Student: How does a small binder grip a surface that mixes aromatic and aliphatic side chains with charges of both signs? That is the problem at this site on [Ribosomal protein bS18]-alanine N-acetyltransferase from Sulfurimonas lithotrophica.

The target sequence is: MIIKKAQKTDVKALVKLENETFSDANFPLSRESFYYHIKRNLLLVVYDDKFELLGYALALIHRKKAKLYSLCIQKSYRGSGIAKKLMEQLFYSLNQLNFKIIILEVRQDNYGAINFYKKLGFKQLAISLSFYKDGSNALIMERKIVN

The starting binder, with 69 residues, is: MLIKIDLVFYFNVDRYVNFLAFSKNKKVKEAVKKIDKILDKASKNDIYVSEEDYKTLKYLYETVLKPEI

Tutor: It has to cover greasy patches while giving the polar groups it buries a partner. Here its first helix makes most of the contacts, and its second lies beside target R63. All the structures and binding outcomes we discuss are computed, not measured.

Student: Call the best design so far the parent. If we make V8A in the first helix, does binding suffer?

Tutor: No, it is predicted to hold steady. Alanine still touches target S128 and adds a backbone hydrogen bond to it, while binder N12 loses its own bond to that serine. The two may cancel, and the parent stays.

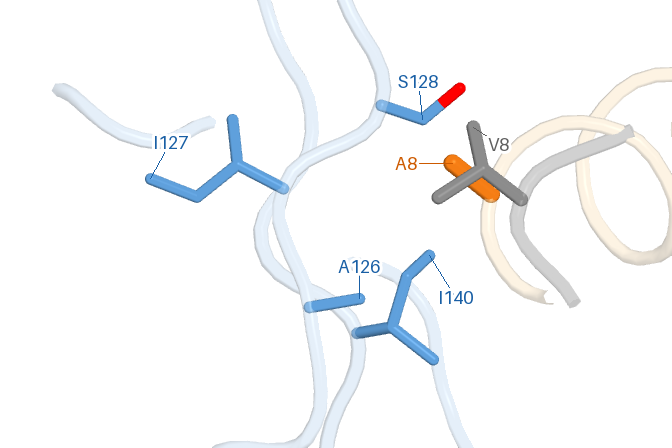
V8A beside target I127 and S128, with the old side chain gray, the new one orange and target residues blue. Each close-up shows one of several predicted models, with close polar atoms joined by dashes; the text follows the consensus of the predictions, so the two can differ.

Student: Does Y10Q+N12H, in the same helix, disrupt association?

Tutor: Yes, predicted association weakens. Histidine keeps the asparagine's contacts with target S128 and F131, while glutamine gives up the tyrosine's faint touch on target R63. Binder N18 and F19 also lose some packing. Neither change can be singled out.

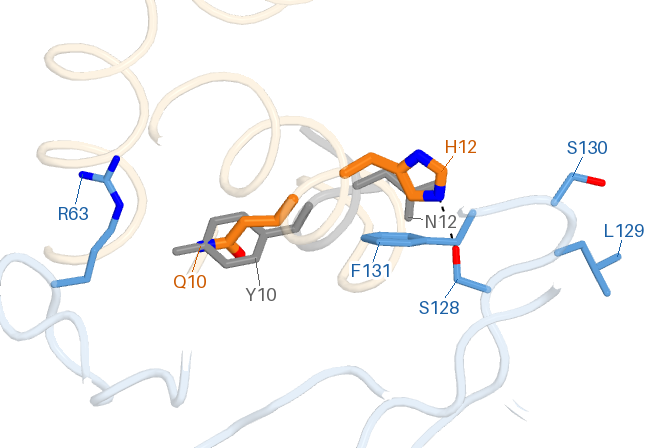
Y10Q+N12H with target R63, S128 and F131.

Student: Is F22E+I69F likely to make the binder stickier?

Tutor: No, likely far less sticky. In the parent, loop residue F22 rests on target E32, S33 and Y36, and terminal I69 on target F27 and K133. The variant has no reliably modelled position on the target. A glutamate might be repelled by E32, but the bulkier terminus could also matter.

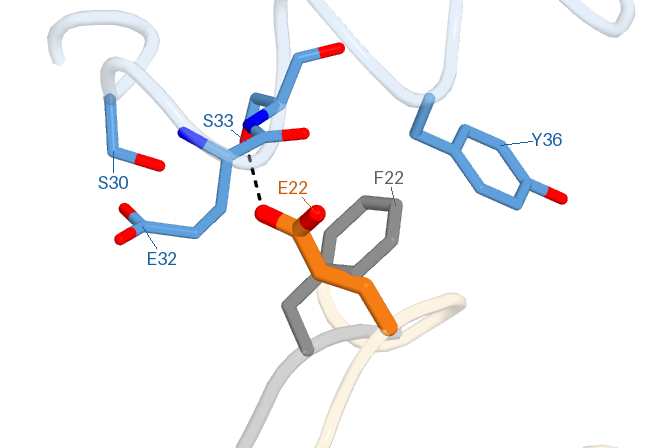
F22E near target E32, S33 and Y36.

Student: Would binding suffer with N12L?

Tutor: No, it is actually predicted to improve. This first-helix position loses its hydrogen bond to target S128 but stays against target F131. Leucine probably suits the aromatic ring better than an amide does, and it also favors a helix. This variant becomes the parent.

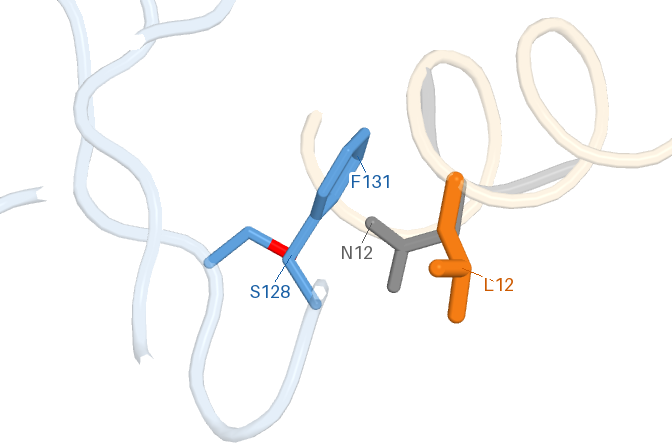
N12L with target S128 and F131.

Student: Does R15F+I69V disrupt association?

Tutor: Yes, severely, in the prediction. R15, in the first helix, lies against target F27, Y69 and F131, forms a salt bridge with target E105 and hydrogen-bonds to the backbone of target Y69. Phenylalanine keeps only the packing. Valine at the binder's end also loses target K133, so both changes may contribute.

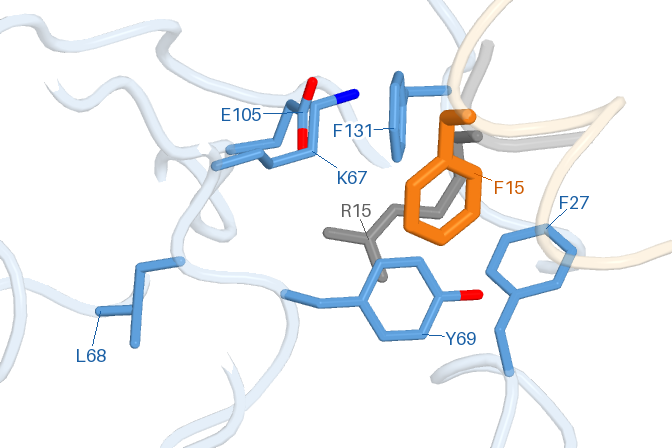
R15F among target F27, Y69, E105 and F131.

Student: Is R15K+D40T likely to be stickier?

Tutor: No, likely less sticky. Lysine keeps the aromatic contacts and the bridge to target E105, but not the bond to the target backbone. T40, in the second helix, gains a hydrogen bond to target R63. Charge alone may not replace arginine's branched hydrogen-bonding group, though the paired change leaves that open.

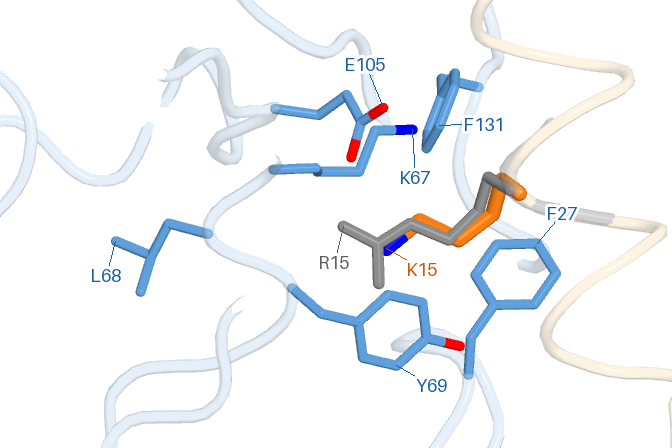
R15K with target F27, K67, Y69 and E105.

Student: If we make D36N+D40G in the second helix, does binding suffer?

Tutor: Yes, it is predicted to suffer. Asparagine still hydrogen-bonds to target R63 but cannot form the aspartate's salt bridge. Position 40 only grazes the target before and after, though glycine could loosen the helix. Either might explain the decline.

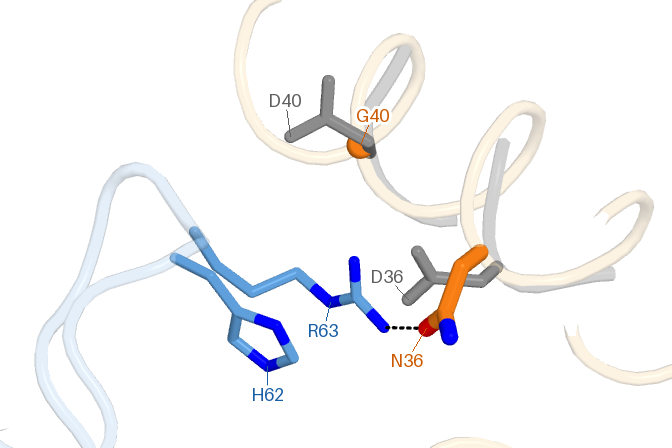
D36N+D40G beside target H62 and R63.

Student: Does Y16V disrupt association?

Tutor: Yes, predicted association drops sharply. Both side chains touch target F27 from the first helix, so the contacts alone don't explain it. A broad ring may cover that phenylalanine better, and valine is a poor helix former.

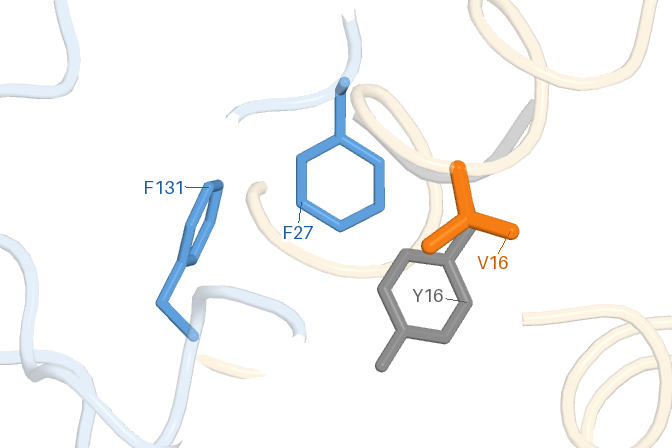
Y16V near target F27 and F131.

Student: Is D40E likely to make it stickier?

Tutor: No, likely unchanged. Either acid merely brushes target H62 and R63, so the extra length seems to buy little. Binder S43 gains a hydrogen bond to the backbone of target K64 without evident benefit, and the parent stays.

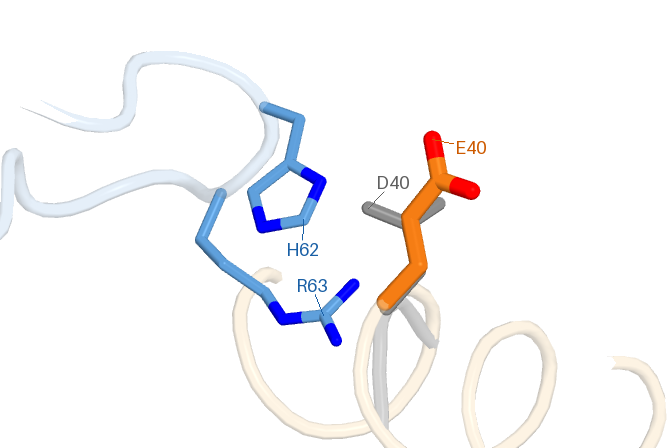
D40E next to target H62 and R63.

Student: Would binding suffer with D36Q?

Tutor: Yes, predicted binding suffers badly. The aspartate holds target R63 through a salt bridge and a backbone hydrogen bond, whereas glutamine makes no lasting contact. Binder F11 gains packing and N18 loses some. Since this change comes alone, it suggests that a short acid is important here.

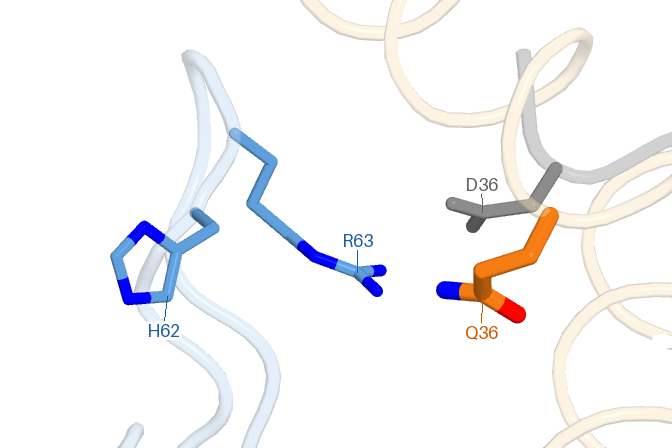
D36Q with target H62 and R63.

Student: Does I69M disrupt association?

Tutor: No, it is predicted to be unaffected. Methionine lies against target F27 and K133 just as isoleucine does, so the binder's terminus appears to accept another sizable nonpolar side chain. We keep the parent.

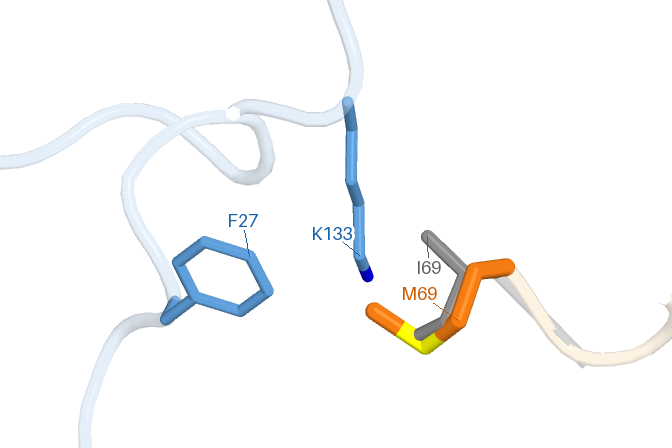
I69M beside target F27 and K133.

Student: Is R15L likely to be stickier?

Tutor: No, likely much less sticky. Leucine still touches target F27 and F131, but loses the bridge to target E105 and all contact with target Y69. Binder F19 also slips off target K133. With no second change involved, this suggests the pocket needs arginine's reach and polar tip, however aromatic its walls are.

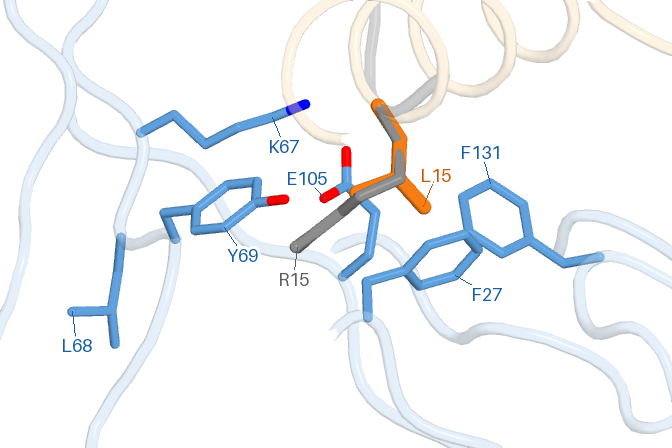
R15L among target F27, Y69, E105 and F131.

Student: If we make I69N, does binding suffer?

Tutor: Yes, heavily, according to the prediction. Asparagine keeps no stable hold on target F27 or K133. Set beside the methionine result, this suggests the terminus works by nonpolar packing, which a small amide cannot supply.

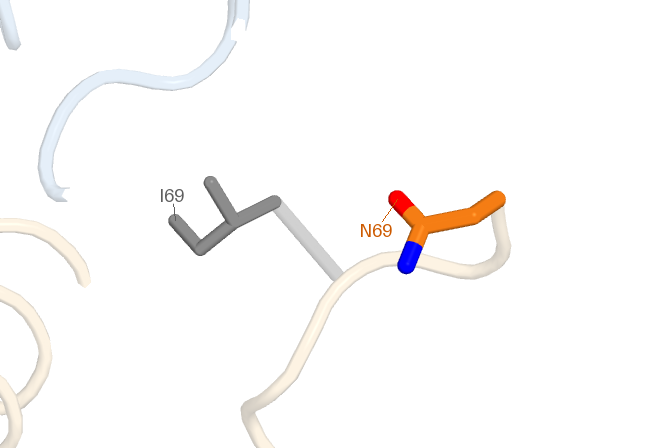
I69N, with the old binder overlaid on the new pose and no target residue near enough to draw.

Student: Does F19M+S43E disrupt association?

Tutor: Yes, the predicted disruption is large. In the first helix, methionine keeps target F27 but loses K133. In the second, glutamate adds hydrogen bonds to the backbone of target K64 and K65. Meanwhile, binder R15 loses its hold on target F27 and Y69. Gains at the edge may be outweighed by disturbance at the center, though either change could cause it.

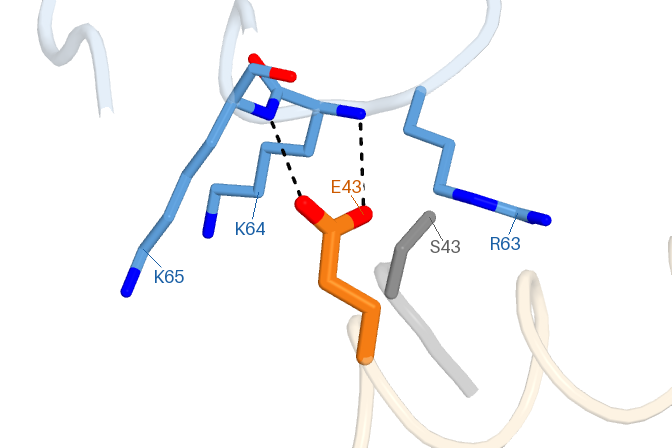
S43E along target R63, K64 and K65.

Student: Is V8A likely to make the present parent, which carries N12L, stickier?

Tutor: Yes, likely stickier. Alanine again adds a backbone hydrogen bond to target S128, and binder F11 now also reaches target K67 and E105. With leucine at position 12, there is no asparagine bond to forfeit, which may be why a previously neutral change now pays. This variant becomes the parent.

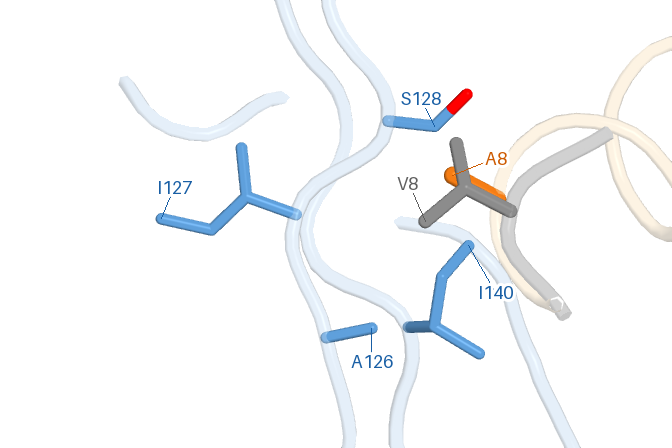
V8A with target A126, I127 and S128.

Student: Would binding suffer with F11I+R15G, both in the first helix?

Tutor: Yes, it is predicted to suffer greatly. Isoleucine keeps the ring's packing on target I103, E105 and I140, and meets target K67 through a backbone hydrogen bond instead. Glycine gives up the arginine's salt bridge, hydrogen bond and aromatic contacts. Given R15L, the emptied pocket is the likelier cause, but F11I is not tested alone.

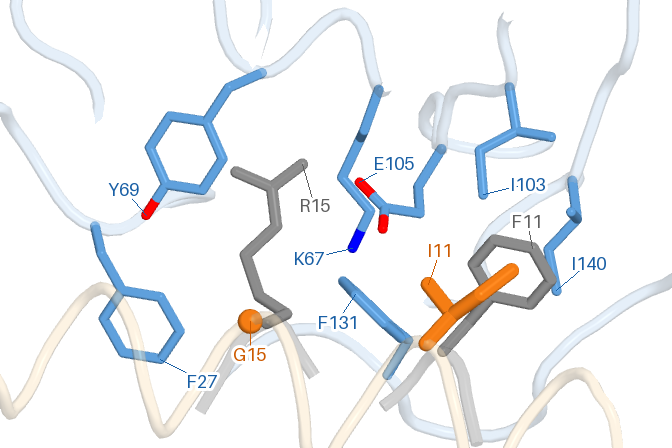
F11I+R15G facing target F27, Y69, I103, E105 and I140.

Student: Does S43D disrupt association?

Tutor: No, predicted association is about the same. Aspartate stays on target R63 and adds packing and a hydrogen bond with target K64. However, binder D36 loses its backbone bond to R63, and binder F11 loses target K67. It looks like an even trade, and the parent stays.

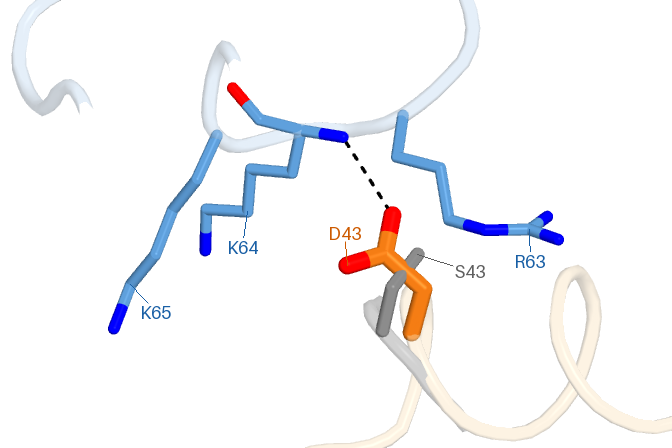
S43D near target R63, K64 and K65.

Student: Is F11Y+F19Y likely to be stickier?

Tutor: Yes, likely stickier. Both first-helix positions keep a ring and add a hydroxyl. Y11 retains target K67, I103, E105 and I140. Y19 no longer touches target P28, but keeps F27 and K133 and gains a hydrogen bond to that lysine. Tyrosine may suit places where a greasy patch borders charges, though the credit cannot be divided. Both changes are kept.

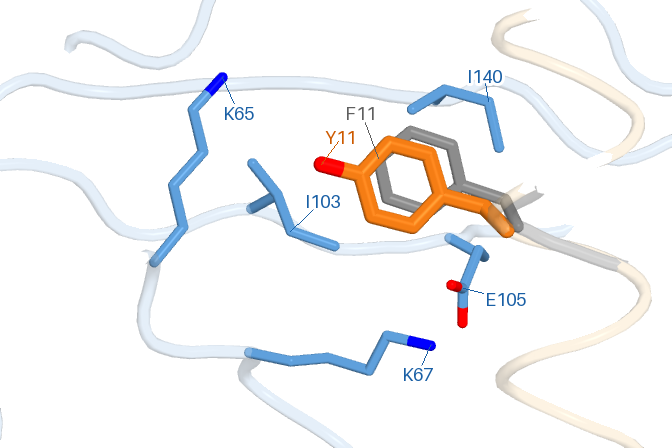
F11Y with target K67, I103, E105 and I140.

Student: Which design comes out best overall?

Tutor: That last variant, with V8A+F11Y+N12L+F19Y relative to the start. It is predicted to bind far better than the starting design, with a confidently modelled interface.

Its sequence is: MLIKIDLAFYYLVDRYVNYLAFSKNKKVKEAVKKIDKILDKASKNDIYVSEEDYKTLKYLYETVLKPEI

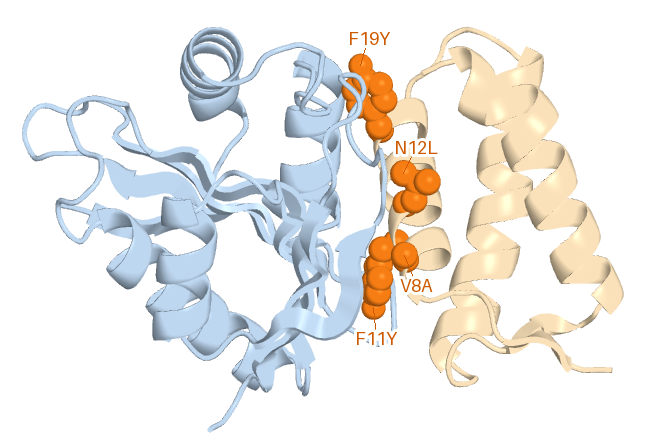
The whole final complex, with the target pale blue, the binder pale orange and side chains that differ from the start as orange spheres.

Student: So what does this target want from a binder?

Tutor: The predictions favor a helix centered on R15, reaching past the target's aromatic rings to E105 and the backbone of target Y69. Around it, they favor leucine at binder position 12 against target F131, a small alanine at 8 once that leucine is present, Y16 on target F27, and tyrosines at 11 and 19, taken as a pair.

Farther out, they favor a short acid at binder position 36 for target R63, and isoleucine or methionine at 69 for target F27 and K133. Binder D14 pairs with target R63 and K67, K24 with target E32, and F22 covers target Y36, although none is tested alone. Positions 40 and 43 tolerate E and D, respectively, without gain.

The changes to avoid are those that strip the polar tip from R15, shrink Y16 to valine, neutralize D36 or put a small polar residue at the terminus. Extra hydrogen bonds at the rim are not predicted to make up for a disturbed center.